The binder covers a patch of strands, loops and helix on a class II aldolase/adducin family protein from Desulfurellales. The patch takes in the target's N-terminus, a tryptophan, some aliphatic side chains, and several lysines and arginines. Nothing here is measured: the structures and all effects on binding are predictions from a model.

The target sequence: MIGEFRRIGNMMFLSGLVDASSGNMSFKAKDGVWITKTGKSLYNLRGKDIVKIGFERDVRWNAASSEVEIHINIYKLNKKSKAILHAHSISTIILSLKGYKTIEPIDYEGSLFLKSVDILDIPYNNWQTAKEIIPQYLKETQKQIVVAKGHGVFAYSDTLFGALQLISALENSSKIILGVEGD

The starting design, a 73-residue minibinder: MYTREELAEMVRRGADRLLEMGERAGSPVERLMTLIDLRDMVEDSNVDDLIEILEDLAQIYQEIRRDMLRGAQ

In silico complex, binder last:
């Protein structure tokens, strides 16, 4: 498990989906959640950079990512979710700031894999509402991926790699849209 | 060489000993919580995870030992 966190975190960092201090990931275990600690780079994660927490808040949550409540509420409302990634995908964020409400891939593979990805407008000064808005959106739509305007992307899957595939595909499709649009 | 169960027991015992040492040395709360966090991961850890946790415990041991020596003991 720790090796999988490190492998996925390295792929996210080296591909530019996160910078030195952004992003987080979690995995649902039998009786809790493994989540990256607050303030840790996703590059070269070790066991000491991860914490196992329960679904009820206690002192262990203090070490977890600042977005821990988003992760836990996704797991509570979306029973098929086993893994969650959060990335600061640059091309996707740019599209979210250009007035798009939905990203519809125009490339062959993105159009087959993703269909469409919605952009939620959650004000920066009211980000604490994301812990309700994002999980509820994913439950209601049964989608596995969503963009927070100006912030980044949340994706869930049955594996960490499956969530990475969604985020990576979206970023590639976003790059292609920006490239075509800029002509 | 070591079974998963043997490694799990090594982690549990190692973390418990380091908690005792760190408490007596007055180690930072963050270090003590890290030991508890690592111990709590044992049930879900495979062999490779447990080996990595033992490496982290060895590093934390050296940190605690240095703190004890600075305490003029």
């Amino acid at each position: 498990m720790i090796g999988e966190f490190r492998r996925i975190g390295n792929m996210m960092f080296l591909s530019g989906l996160v910078d030195a201090s952004s992003g987080n990931m979690s995995f649902k275990a039998k009786d809790g959640v493994w989540i990256t600690k607050t303030g840790k780079s996703l590059y070269n994660l070790r066991g000491k950079d991860i914490v196992k927490i329960g679904f009820e808040r206690d002192v262990r949550w203090n070490a977890a990512s600042s977005e821990v409540e988003i992760h836990i509420n996704i797991y509570k409302l979306n029973k098929k979710s086993k893994a969650i990634l959060h990335a600061h995908s640059i091309s996707t964020i740019i599209l979210s700031l250009k007035g798009y409400k939905t990203i519809e891939p125009i490339d062959y593979e993105g159009s087959l894999f993703l269909k469409s990805v919605d952009i939620l407008d959650i004000p920066y000064n009211n980000w604490q509402t994301a812990k309700e808005i994002i999980p509820q959106y994913l439950k209601e739509t049964q989608k596995q991926i969503v963009v927070a305007k100006g912030h980044g992307v949340f994706a869930y899957s049955d594996t960490l790699f499956g969530a990475l595939q969604l985020i990576s595909a979206l970023e590639n499709s976003s790059k292609i849209i920006l490239g075509v649009e800029g002509d | 060489m070591y079974t998963r169960e043997e490694l799990a027991e090594m982690v549990r015992r190692g973390a418990d000993r380091l908690l005792e040492m760190g408490e007596r040395a007055g180690s930072p709360v963050e270090r003590l919580m890290t030991l508890i966090d690592l111990r709590d991961m044992v049930e879900d850890s495979n062999v490779d995870d447990l080996i990595e946790i033992l490496e982290d415990l060895a590093q934390i041991y050296q940190e605690i030992r240095r703190d004890m020596l600075r305490g003029a003991q």

The binder meets the target with its second and third helices. Each round mutates the working design, meaning the best so far, and is judged against it.

Round 1 makes D56N in helix 3. The binder's aspartate forms a salt bridge with target R46 and rests against target K48, hydrogen bonding to its backbone. Predicted affinity is far lower, and the mutation is dropped. The model can no longer place the binder with confidence. Asparagine is nearly the same shape but neutral, so the lost charge is the likely cause.

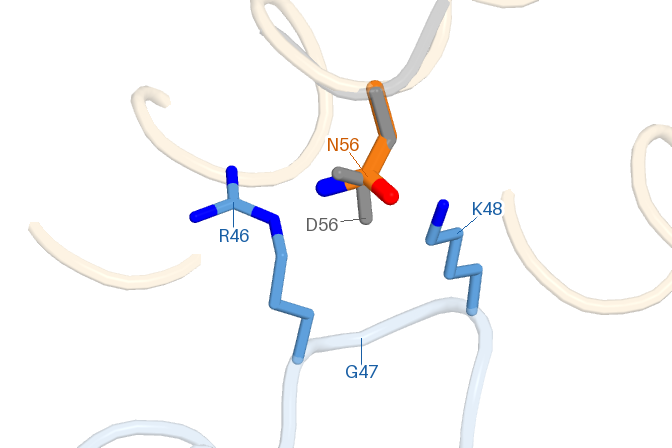
D56N overlaid on the earlier pose, with the old side chain gray, the new one orange, and target R46, G47 and K48 blue. Dashes in these pictures mark polar contacts in a single prediction; a bond that most other predictions lack is treated as absent in the text.

Round 2 pairs D40A in helix 2 with G71N in helix 3. Binder D40 forms a salt bridge with target R60, while G71 has no lasting contact. The pair is predicted to be harmless but no help, and is not kept. The alanine only grazes target K52 and R60, and the asparagine stays clear, suggesting that this salt bridge is dispensable.

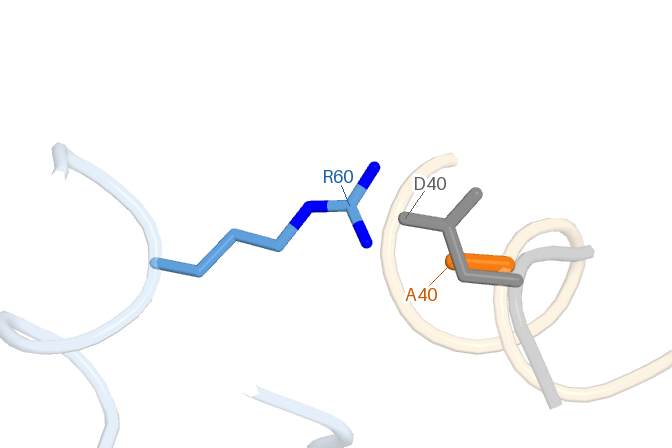
D40A beside target R60.

Round 3 tries T34E in helix 2, where the threonine lightly brushes target K37 and K48. The calculation strongly disfavors it, so the threonine stays. No reliable pose emerges. An acid near lysines looks attractive, but there may be too little room for a longer side chain, or a cost to stripping water from its charge.

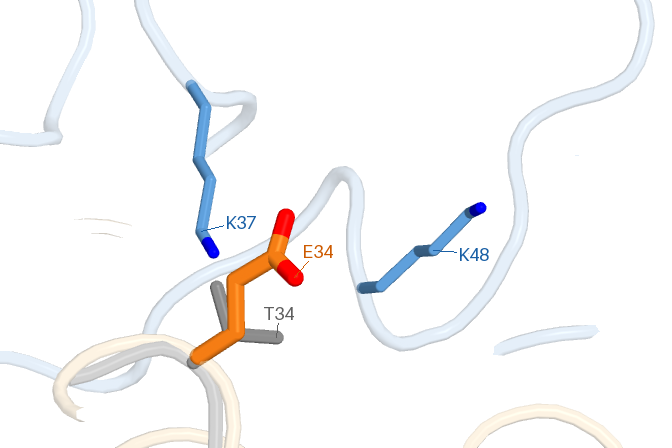
T34E with target K37 and K48.

Round 4 makes D56Y, replacing the aspartate that engages target R46 and K48. This is computed to be very unfavorable and is discarded. The binder's placement becomes uncertain, probably because tyrosine removes the charge and brings a bulky ring up to the target's backbone.

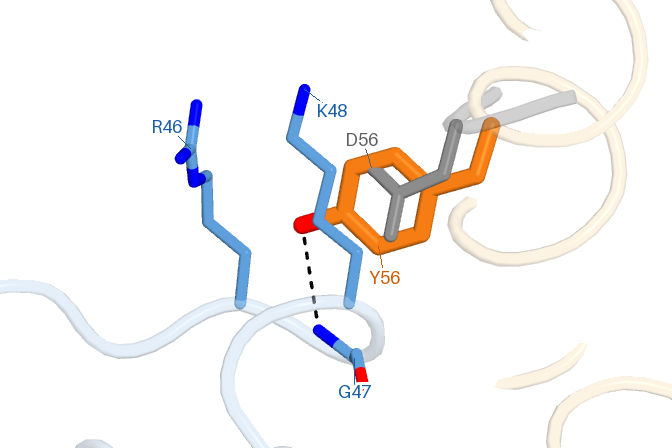
D56Y near target R46, G47 and K48.

Round 5 introduces M41R in helix 2, where the methionine nestles among target I2, W34 and I50. Predicted affinity is much lower, and the working design stands. The model finds no convincing arrangement, as one might expect when a charged group is pushed into a nonpolar cluster.

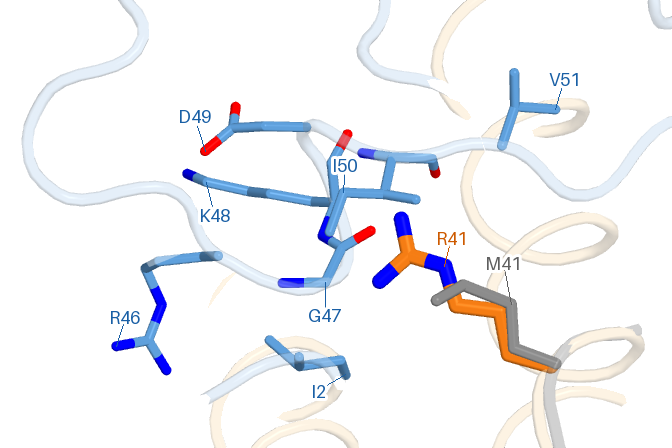
M41R overlaid on the earlier pose, with target I2 and the stretch from R46 to V51.

Round 6 combines T34D and D37M in helix 2. Binder T34 skims target K37 and K48, while binder D37 forms a salt bridge with target K37 and leans on target V51. The pair is predicted to be harmful and is set aside. The new aspartate takes over the bridge to K37, and the methionine lies against target V51 and A63. The relocated charge may be a poor substitute, but neither mutation can be blamed alone.

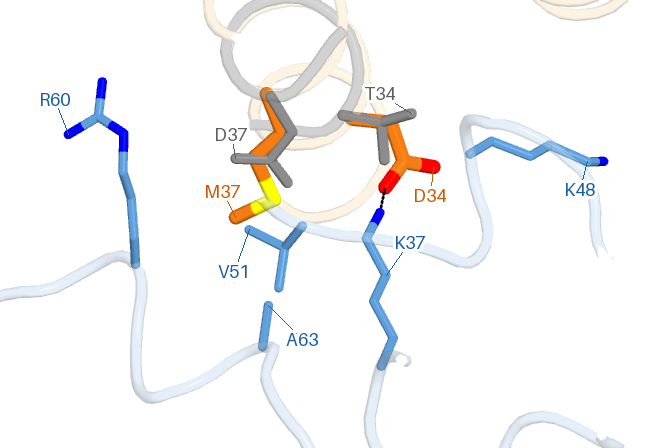
T34D and D37M among target K37, K48, V51, R60 and A63.

Round 7 tests I53Y in helix 3, where the isoleucine sits against target I2. The calculation heavily disfavors it, and the isoleucine remains. There is no trustworthy pose to inspect, though a large ring with a polar tip plausibly fits badly where aliphatic side chains meet.

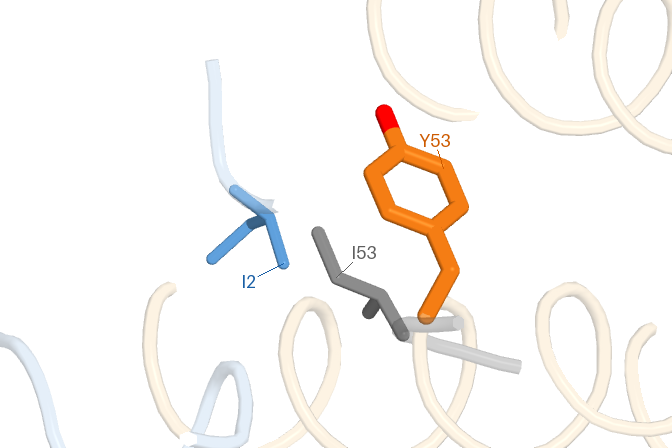
I53Y next to target I2.

Round 8 makes D44Y in helix 2. The aspartate touches and hydrogen bonds to target W34 and forms a salt bridge with target K52, close to the like charge of target D31. Predicted affinity is higher, and this becomes the working design. The tyrosine lies against target M1, A29 and W34, with a backbone hydrogen bond to M1. Elsewhere, binder M33 reaches target R60, and binder D37 gains target W34 and the K52 backbone. The binder's D37 and D40 lose their bridges to target K37 and R60, and its D49 no longer rests on M1. The gain probably comes from covering nonpolar surface and relieving repulsion.

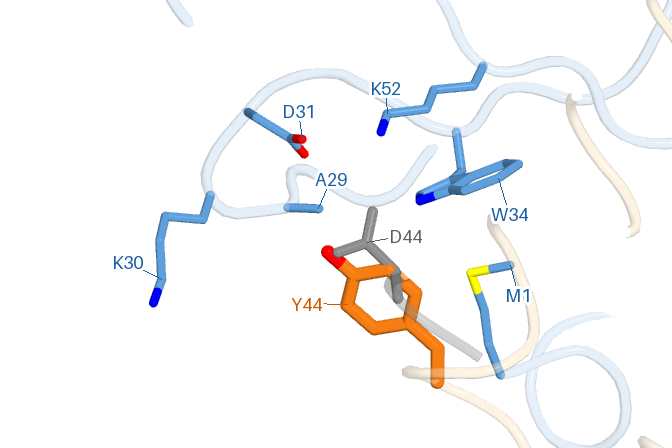
D44Y with target M1, A29, K30, D31, W34 and K52.

Round 9 tries D56S on this background, where the aspartate still pairs with target R46 and touches K48. The mutation is computed to be unfavorable and is left behind. Serine makes no stable contact, and the salt bridges from binder D40 to target K52 and binder E55 to target R46 disappear. It seems to lack both the reach and the charge for this site.

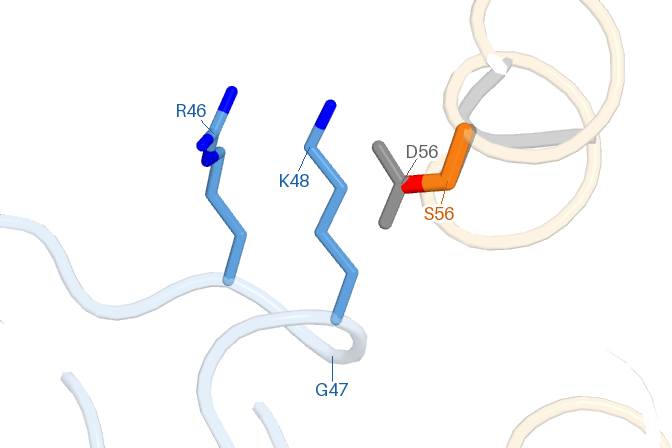
D56S beside target R46, G47 and K48.

Round 10 joins T34D with D37E. Binder T34 now hydrogen bonds to target K37 and touches K48. Binder D37 contacts target W34, V51 and K52, hydrogen bonds to the K52 backbone and pairs with R60. Predicted affinity is far lower, so neither is kept. The binder cannot be reliably positioned. Every variant with an acid at binder position 34 has fared poorly, although the longer side chain at 37 may share the blame.

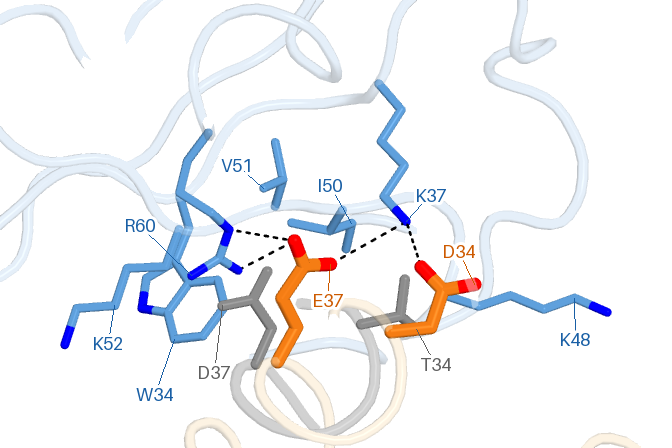
T34D and D37E amid target W34, K37, K48, V51, K52 and R60.

Round 11 makes E52D and Q59E in helix 3. Binder E52 forms a salt bridge with target R6 and touches R46, while binder Q59 hydrogen bonds to target K48. The calculation favors the pair, and both enter the working design. The shorter aspartate keeps the bridge to R6, and the new glutamate pairs with R46 and K48. Binder D56 gains hydrogen bonds to the target backbone at G47 and K48, while binder E55 lets go of target R46, and binder D37 of target V51. Added charge beside basic residues is a plausible reason, but the two effects are not separated.

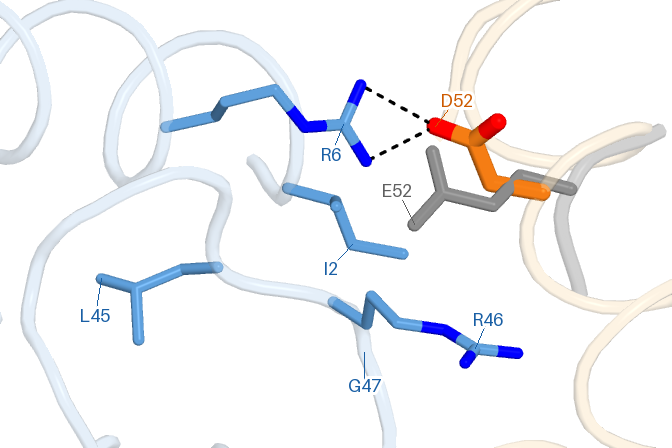
E52D with target I2, R6, L45, R46 and G47.

Round 12 tests D56E. The aspartate lies against target R46 and K48, bridging to the arginine and hydrogen bonding to the G47 and K48 backbone. The mutation is predicted to be helpful and is carried forward. Glutamate keeps those hydrogen bonds and rests on R46 and G47, yet the bridge to R46 is gone, as is the one from binder E59 to target K48. The contacts do not readily explain the gain, though extra length may seat the carboxylate more comfortably.

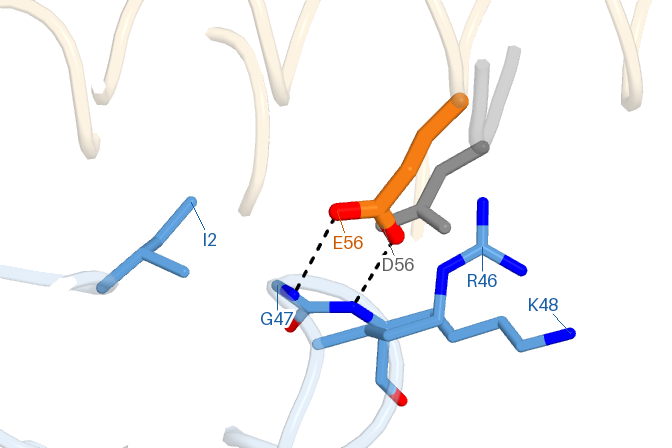
D56E near target I2, R46, G47 and K48.

Round 13 makes E56Q, swapping an amide for the acid that meets the target backbone at G47 and K48. This is computed to be highly unfavorable, and glutamate is retained. Glutamine preserves the hydrogen bonds and touches target R46 and K48, and binder E59 even regains its bridge to K48. Such similar contacts point to the charge itself, in line with the asparagine, tyrosine and serine variants.

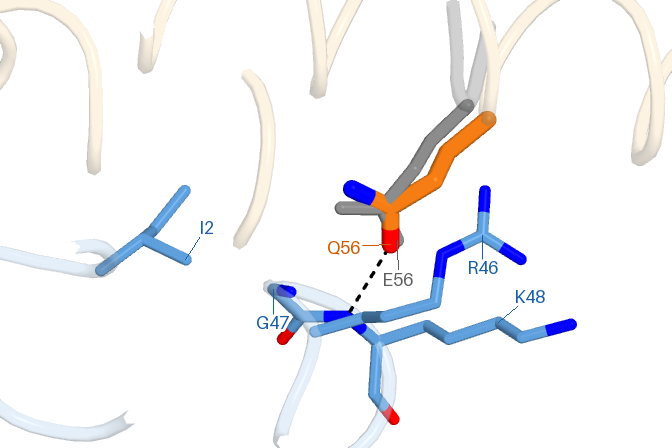
E56Q alongside target I2, R46, G47 and K48.

Round 14 tries Y44K, where the tyrosine covers target M1, F27, A29 and W34 and shares a backbone hydrogen bond with M1. Predicted affinity is sharply lower, so the tyrosine stays. Lysine keeps only the backbone bond, the pose shifts, and binder M41 loses target I50. With both aspartate and lysine ranking below tyrosine, the ring's packing probably matters more than simply avoiding repulsion from target D31.

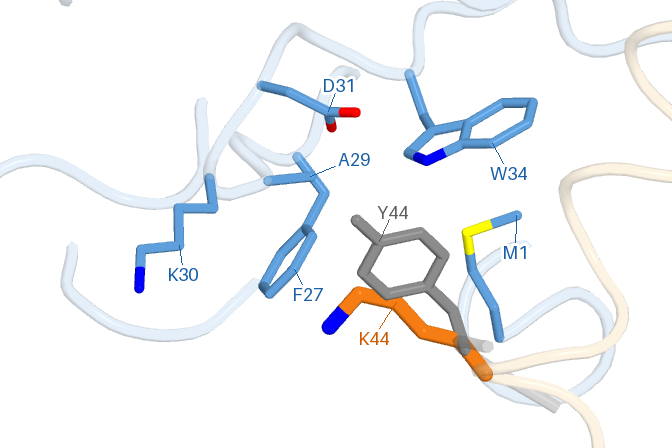
Y44K with target M1, F27, A29, K30, D31 and W34.

Round 15 introduces E30S in helix 2, where the glutamate only just reaches target K37. The calculation is essentially indifferent, and the working design is unchanged. Serine has no persistent contact, which fits a position at the fringe of the interface.

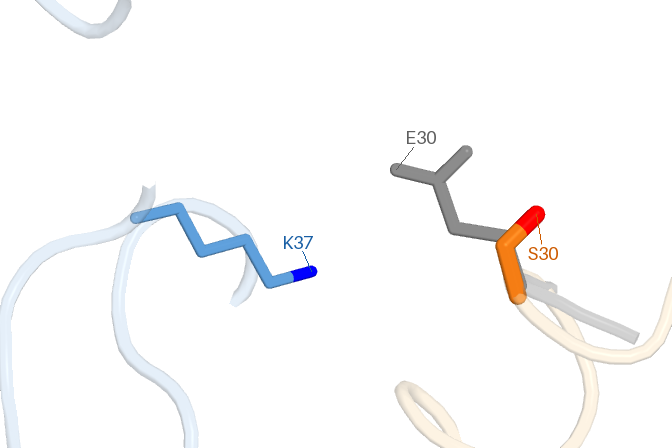
E30S near target K37.

The best design overall carries D44Y, E52D, D56E and Q59E. Its interface is modelled with confidence, and its predicted affinity is far higher than that of the start.

Its sequence: MYTREELAEMVRRGADRLLEMGERAGSPVERLMTLIDLRDMVEYSNVDDLIDILEELAEIYQEIRRDMLRGAQ

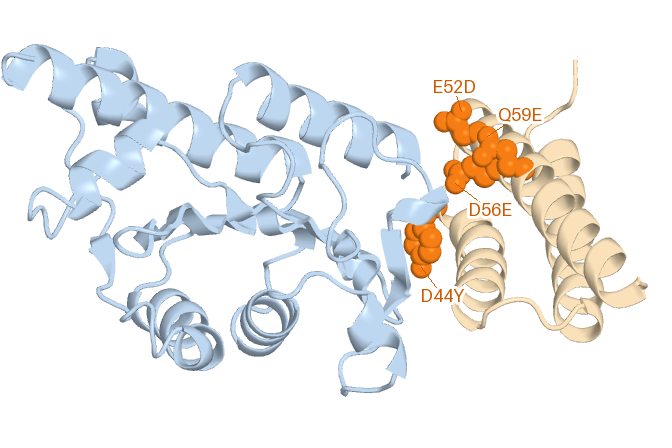
The final complex, with the target pale blue, the binder pale orange, and side chains that differ from the start as orange spheres.

Against this target, the predictions favor a nonpolar center flanked by well-placed acids. In the center, they prefer methionine at binder position 41 against target I2, W34 and I50, tyrosine at 44 over target M1, F27, A29 and W34, and a compact isoleucine at 53 beside target I2. On the flank, they call for a negative charge at binder position 56, preferably glutamate, facing target R46 through K48. Aspartate at 52 and glutamate at 59, which meet target R6 and R46, are favored as a pair.

The predictions also support keeping binder T34 and D37, while positions 30, 40 and 71 appear tolerant of the changes tried. They argue against a neutral residue at 56, arginine at 41, a charged residue at 44, a bulky ring at 53, and an acid at 34, however inviting the nearby target lysines look.